Interviewer: The target is a RelE/ParE family toxin of a type II toxin-antitoxin system: MAEYHLEIGRSAERELENLEPRLGRRILASIETLASVPRPRQARKLVGSANSFRLRIGQYRVLYQVDDNTRIVTVVAIGHRRDIYR

The starting nanobody is: EVQLVESGGGLVQPGGSLTLSCAASGFTFLLSVMAWYRQAPGKKRELVAYILAETNTHYMDSVKGRFTISRDNAKNSVYLQMNSLRAEDTAVYYCAKAKGLRRLLGDDEVNYWGQGTLVTVSS

Modelled complex:
Amino acid sequence: MAEYHLEIGRSAERELENLEPRLGRRILASIETLASVPRPRQARKLVGSANSFRLRIGQYRVLYQVDDNTRIVTVVAIGHRRDIYR
Amino acid sequence: EVQLVESGGGLVQPGGSLTLSCAASGFTFLLSVMAWYRQAPGKKRELVAYILAETNTHYMDSVKGRFTISRDNAKNSVYLQMNSLRAEDTAVYYCAKAKGLRRLLGDDEVNYWGQGTLVTVSS
């Protein structure tokens, strides 16, 4: 079974550190599953990109990229839904 | 202050098994890439395995299928289960914390090192 490498960018890391710990754990657990299932049915593909997606977790959004050639899932941003649309 | 304390090293016969433990403190353990490196006599320190979060694990080719890295986020601990040990696995094993939440490709991506625990595989 091929599994993807999970990477979390510096911006997303800072957001996770600033979240209430229980919420941060919940978001990280959801992100972890992307290594096995990089395109879950609940993820939305972002307009204008072949490999960028948005995952919804409560009021928060996780923006991530999937590179199938290198098998890397990169979490690029995490934010409240109001902030992520900026 | 970041502290990484390894334990579990020792003398074991070829084909045997050993579990290394690393107790971590001084940082948000859940948000870390933790790793084991080893340094054999006369050789450069090399990556053995790393783990991001609970399940994203990676191993050097020579230990795949024999070694398993895992972590217990409630106990702030990372482990290395070593099975089917060989003489070439003899080394000082170091617990390591990465600089970021990214793949470890070289030791220049490590922020903090433990003091090391010696594993000797000898008949």
């Amino acid at each position: 079974m091929a599994e993807y490498h999970l990477e979390i960018g510096r911006s997303a890391e800072r957001e996770l550190e600033n979240l209430e710990p229980r919420l941060g754990r919940r978001i990280l657990a959801s992100i972890e599953t992307l290594a096995s299932v990089p395109r879950p049915r609940q993820a939305r593909k972002l307009v204008g990109s072949a490999n960028s997606f948005r995952l919804r977790i409560g009021q928060y959004r996780v923006l991530y990229q999937v590179d199938d050639n290198t098998r890397i899932v990169t979490v690029v941003a995490i934010g409240h839904r109001r902030d992520i649309y900026r | 202050e970041v502290q990484l304390v390894e334990s579990g090293g020792g003398l074991v016969q070829p084909g045997g098994s050993l579990t290394l433990s690393c107790a971590a403190s001084g940082f948000t353990f859940l948000l870390s890439v933790m790793a084991w490196y080893r340094q054999a006599p006369g050789k450069k320190r090399e990556l053995v395995a790393y783990i991001l979060a609970e399940t994203n694990t990676h191993y050097m080719d020579s230990v795949k299928g024999r070694f398993t890295i895992s972590r217990d986020n409630a106990k702030n601990s990372v482990y290395l289960q070593m099975n089917s040990l060989r003489a070439e696995d003899t080394a000082v094993y170091y617990c390591a914390k990465a600089k970021g939440l990214r793949r470890l490709l070289g030791d220049d991506e490590v922020n903090y090192w433990g003091q090391g625990t010696l594993v000797t595989v000898s008949s």

All structures here are computed rather than measured, as is every verdict on whether an edit strengthens, weakens or maintains binding.

Numbering straight along each chain, the first mutant is L105R in the binder's CDR3, where the leucine has no lasting contact with the target. What happens?

Designer: It is predicted to be helpful and becomes the parent sequence. The arginine finds no regular partner either, so the contacts don't explain the gain.

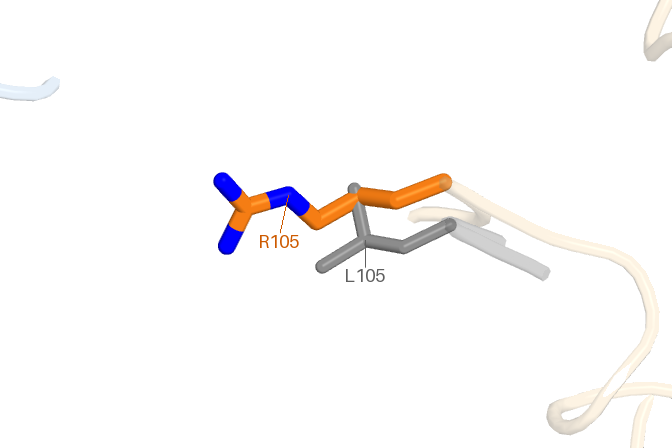
Close-up of L105R, with the old side chain gray and the new one orange; target residues, blue in other close-ups, are too distant to be drawn. Dashes in these pictures mark polar contacts in a single prediction; a bond that most other predictions lack is treated as absent in the text.

Interviewer: In CDR2, A53 rests against the target's helical residues L28 and E32. How does A53G fare?

Designer: Predicted binding is about the same, so the parent sequence stays. Glycine only grazes E32, which suggests that the alanine's methyl group contributes little.

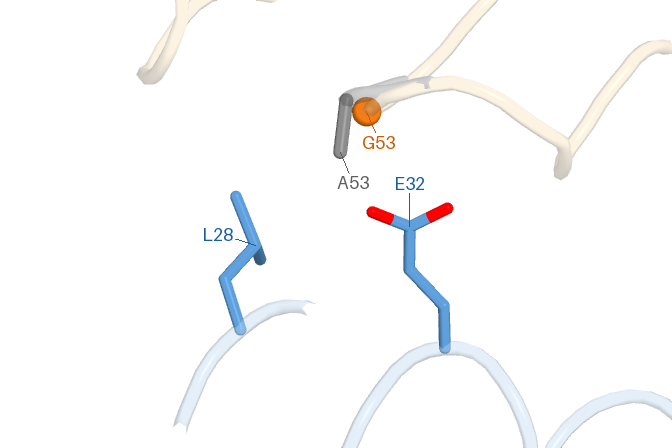
A53G beside target L28 and E32.

Interviewer: L30 in CDR1 lies against target R25 and L28. What about L30W?

Designer: That is a large predicted gain, and it is carried forward. Tryptophan keeps both contacts and reaches target G24, while binder T55 gains packing against target E32. Glycine has no side chain, so it probably leaves room on the helix for a broad, flat ring.

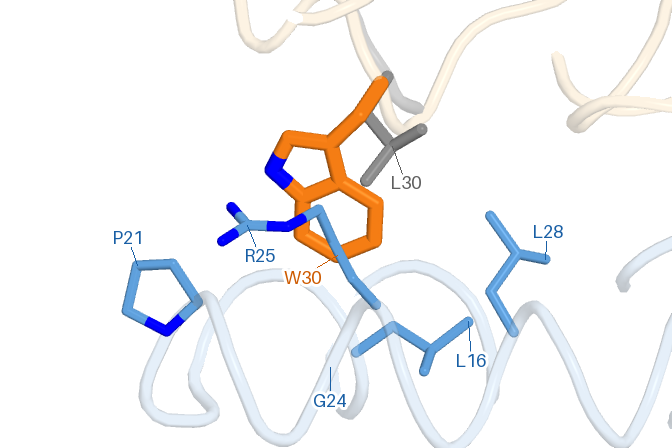
L30W with target L16, P21, G24, R25 and L28.

Interviewer: R102 in CDR3 touches target E7 but also sits near the positive charge of target R10. What does R102L do?

Designer: It comes out far behind in the prediction and is dropped. The mutant cannot be placed reliably on the target, so there are no new contacts to interpret. A branched, purely hydrophobic side chain may be a poor match for this charged patch.

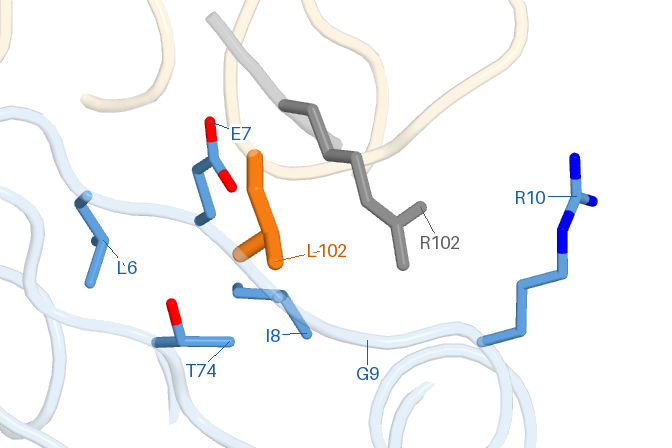
R102L overlaid on the parent sequence's pose, with target residues including E7, G9 and R10.

Interviewer: Next door, binder R103 leans on target H5 and hydrogen-bonds to E7 through its backbone. And R103S?

Designer: It is expected to be a weaker binder, so arginine stays. Serine still touches H5, but now bonds to the backbone of target L6. Binder Y50 loses its hydrogen bond to H5, and binder N56 loses its bonds to the target backbone at Y4 and L6, gaining a backbone bond to E32. The short side chain may shift CDR3 in a way that disturbs CDR2.

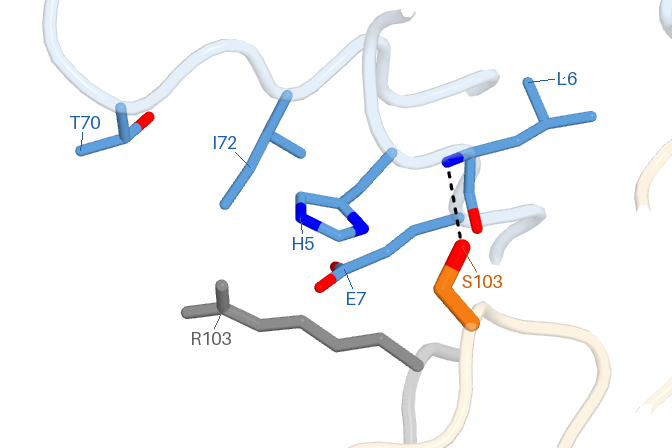
R103S with target H5, L6, E7, T70 and I72.

Interviewer: A53G/N111A pairs two edits. Binder A53 touches target L28 and E32, while N111 in CDR3 has no consistent contact. How does the pair do?

Designer: It comes out ahead in the prediction, and both edits join the parent sequence. G53 only brushes those two residues, and A111 has no regular partner. Binder Y50 and L52 gain packing against target H5 and I8 respectively, while binder T55 loses its packing on E32, so CDR2 may settle differently. A53G alone made little difference, but that was before W30 was present, so neither edit can take the credit.

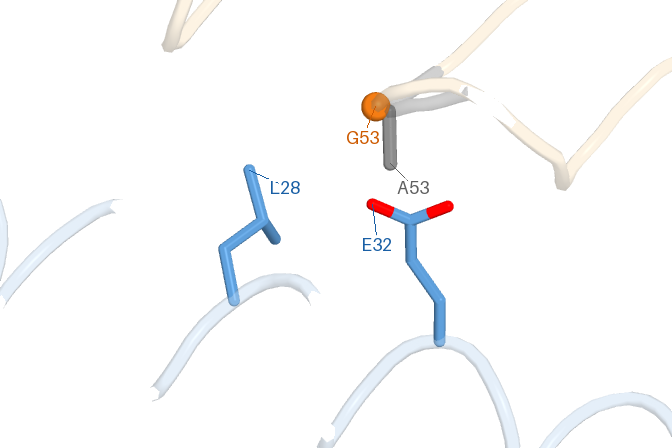
The A53G edit of the pair, with target L28 and E32.

Interviewer: T28 in CDR1 hydrogen-bonds to target E17. What comes of T28R?

Designer: The prediction is essentially level, and threonine stays. Arginine lies against E17 without forming a salt bridge, and binder H58 gains a hydrogen bond to the backbone of target Y4. These contacts may roughly offset the lost bond.

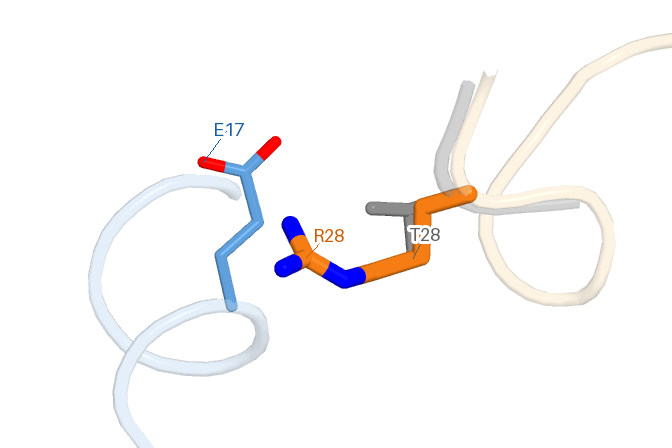
T28R beside target E17.

Interviewer: Back to binder R102, which rests on target E7. What about R102Y?

Designer: It is predicted to be harmless, though it isn't kept. Tyrosine touches target E7 and G9, while binder Y50 loses its packing on target H5. A positive charge therefore seems unnecessary here. Given the leucine result, a long side chain with a polar end may be what counts.

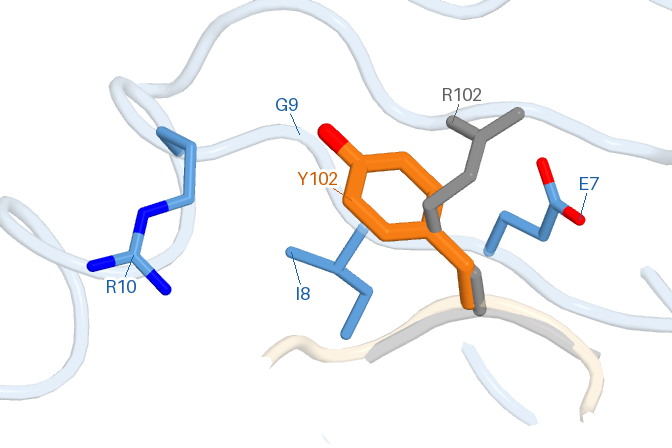
R102Y with target E7, I8, G9 and R10.

Interviewer: Binder W30 now touches target L16, G24, R25 and L28. What happens with W30L?

Designer: A large predicted loss follows, so tryptophan remains. Leucine reaches only R25 and L28. Binder T28 also loses its bond to target E17, and binder L52 its contact with target I8. This mirrors L30W and suggests that the ring both covers the helical surface and steadies other contacts.

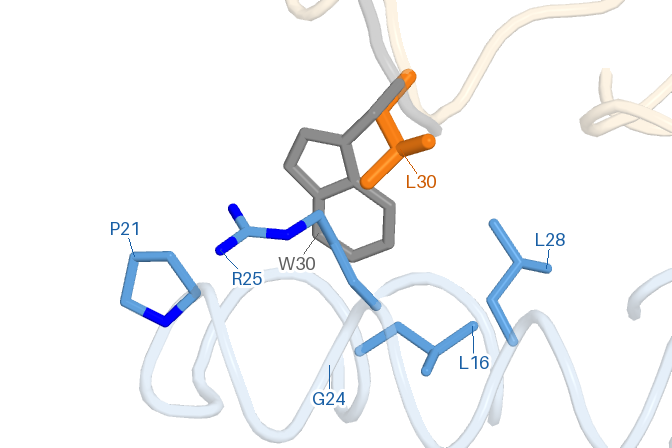
W30L with target L16, P21, G24, R25 and L28.

Interviewer: Binder L31 sits against target L16 and E17, and binder R102 against E7. How does L31M/R102S fare?

Designer: The pair is predicted to diminish binding and is set aside. Methionine keeps both contacts and adds target E13, serine still touches E7, and binder R103 gains a salt bridge to E7. However, binder T28 loses its bond to E17, L52 its contact with target I8, and N56 its bond to the backbone of target L6. Those losses may outweigh the additions, but neither edit can be singled out.

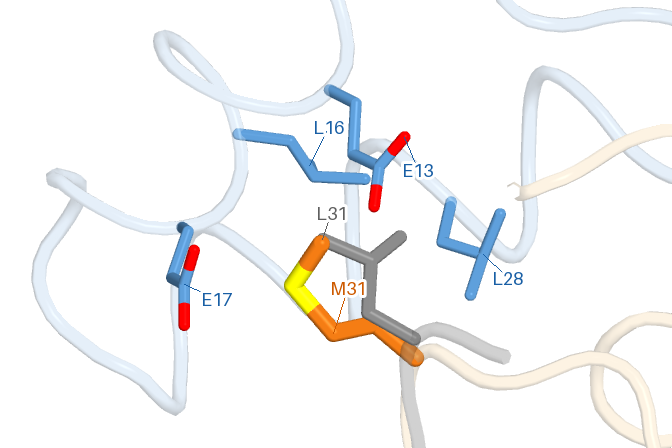
L31M with target E13, L16, E17 and L28.

Interviewer: L52 in CDR2 nestles against L6 and I8 on a target strand. What does L52I do?

Designer: It comes out behind in the prediction, so leucine stays. Isoleucine touches L6 but misses I8, and binder Y50 loses its packing on target H5, although binder R103 gains a salt bridge to target E7. Branching closer to the backbone probably gives a poorer shape for spanning both hydrophobic residues.

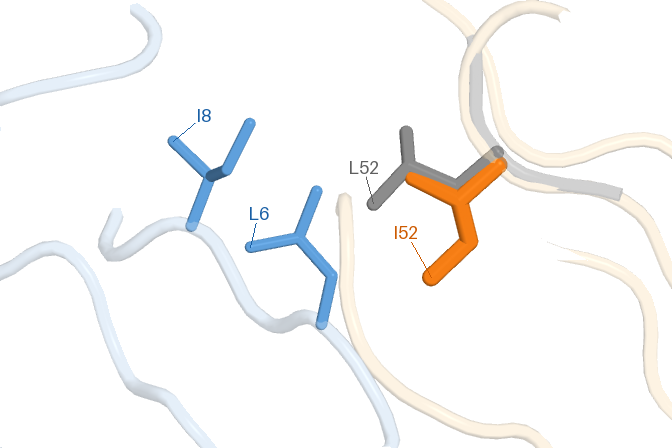
L52I beside target L6 and I8.

Interviewer: Binder T28 bonds to target E17, and Y50 in CDR2 both packs against and hydrogen-bonds to target H5. What about T28V/Y50L?

Designer: This mutant is predicted to be harmful and isn't kept. Valine touches E17 without the hydrogen bond, and leucine makes no lasting contact. Binder N56 gains packing on H5 but loses its bond to the backbone of target Y4. Each edit removes a bonding hydroxyl, a plausible cause, though their shares can't be separated.

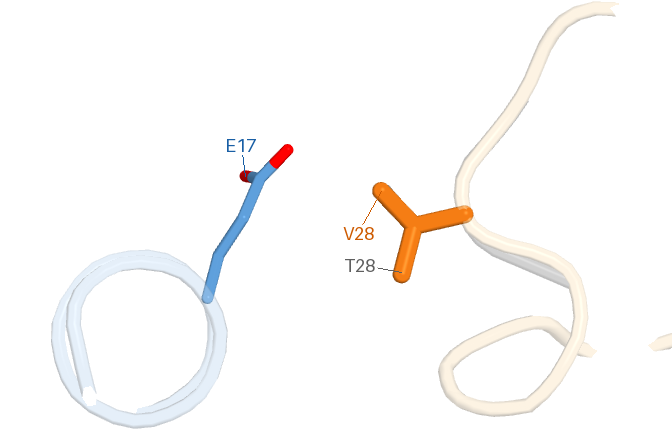
T28V beside target E17.

Interviewer: H58 in CDR2 also lies against target H5. How does H58Y do?

Designer: Expected binding hardly moves, and the parent sequence stands. Tyrosine keeps the H5 contact, so one ring seems able to replace another. Binder Y50 and L52 lose packing on target H5 and I8, and binder N56 its bond to target Y4, so such losses don't always bring a predicted penalty.

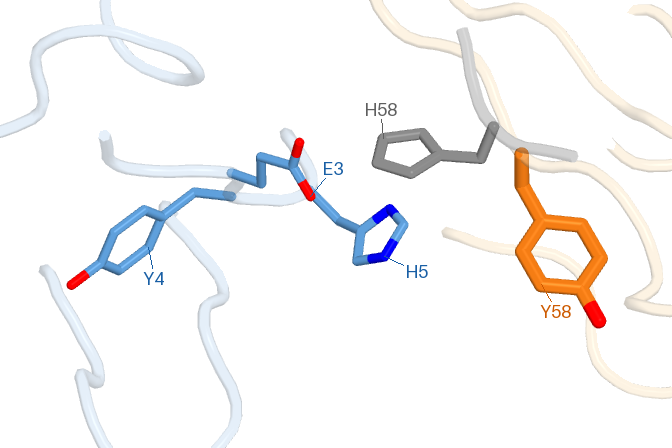
H58Y with target E3, Y4 and H5.

Interviewer: E54 in CDR2 hydrogen-bonds through its backbone to target E32. And E54Y?

Designer: It is neutral in the prediction and isn't adopted. Tyrosine makes the same bond, though binder N56 loses its bond to target Y4. The side chain probably matters little because the main chain makes the contact.

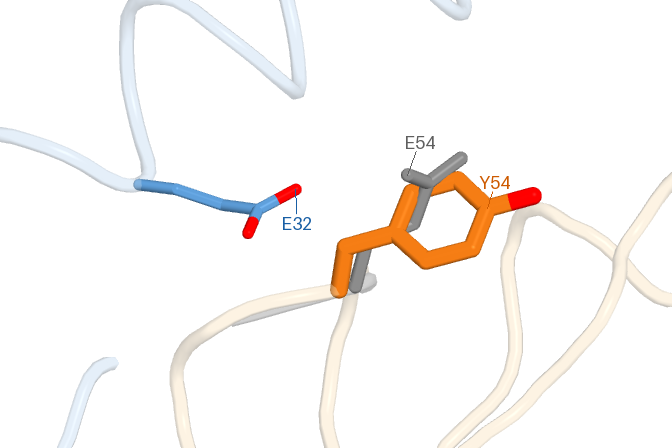
E54Y beside target E32.

Interviewer: Binder R103 touches target H5 and I72, with its backbone bonded to E7. What does R103K do?

Designer: The two come out about even in the prediction, so arginine remains. Lysine keeps H5 and the E7 bond but loses I72, while binder H58 gains a hydrogen bond to H5. Unlike serine, lysine preserves length and positive charge, either of which may explain the tolerance.

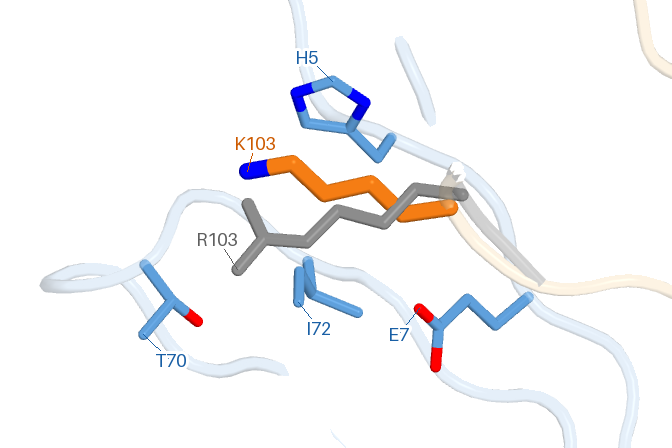
R103K with target H5, E7, T70 and I72.

Interviewer: What about E54Q, at the binder position whose backbone bonds to target E32?

Designer: It is predicted to be harmless, and the parent sequence is unchanged. Glutamine keeps the bond, while binder Y50 loses its packing on target H5. As with tyrosine, removing the negative charge brings no clear benefit, which fits a role for the backbone.

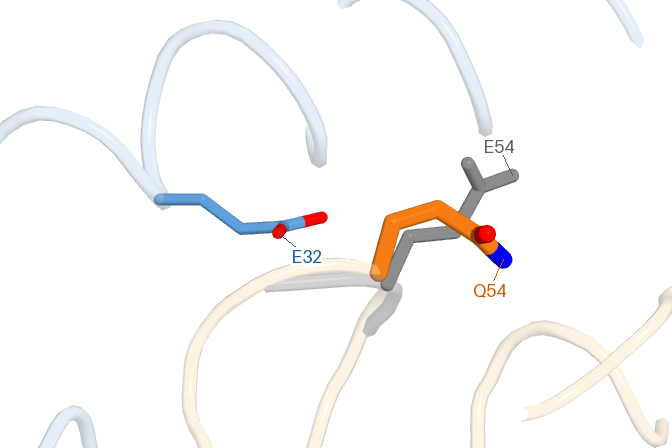
E54Q beside target E32.

Interviewer: Which sequence ranks best overall?

Designer: The one carrying L30W/A53G/L105R/N111A. Its interface is modelled with confidence, and it is expected to be a much stronger binder than the start: EVQLVESGGGLVQPGGSLTLSCAASGFTFWLSVMAWYRQAPGKKRELVAYILGETNTHYMDSVKGRFTISRDNAKNSVYLQMNSLRAEDTAVYYCAKAKGLRRLRGDDEVAYWGQGTLVTVSS

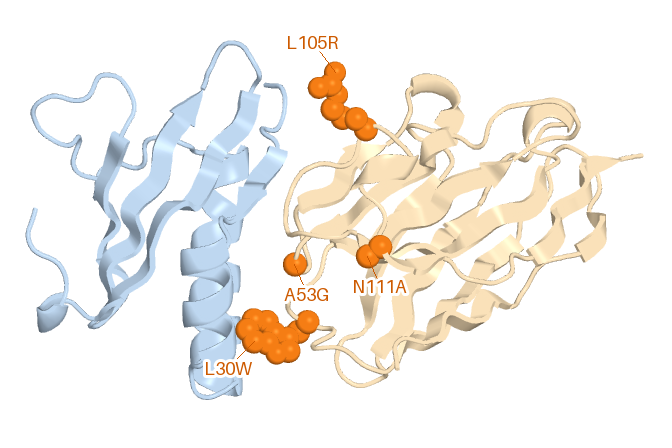
The whole final complex, with the target pale blue, the binder pale orange and side chains that differ from the start as orange spheres.

Interviewer: What does this target want from a binder?

Designer: On the target's helices, the predictions most clearly favor a broad aromatic ring at binder position 30, with tryptophan covering target L16, G24, R25 and L28. Nearby, binder L31 supplies hydrophobic packing and T28 a hydroxyl for target E17, though arginine is tolerated at 28. Binder E54 and T55 hold target E32 largely through their backbones, leaving room to vary the side chain at 54.

Along the target's strand, they favor leucine at binder position 52, a ring at 58, a long side chain with a polar end at 102 and a long, positive one at 103. Binder N56 and L101 bond to the target's backbone but were never varied, and support for binder Y50 against target H5 comes only from a paired edit. Binder R105 and the G53/A111 pair are also favored, for less clear reasons.

The predictions argue against leucine at binder position 30 or 102, isoleucine at 52, serine at 103, and the combinations L31M/R102S and T28V/Y50L.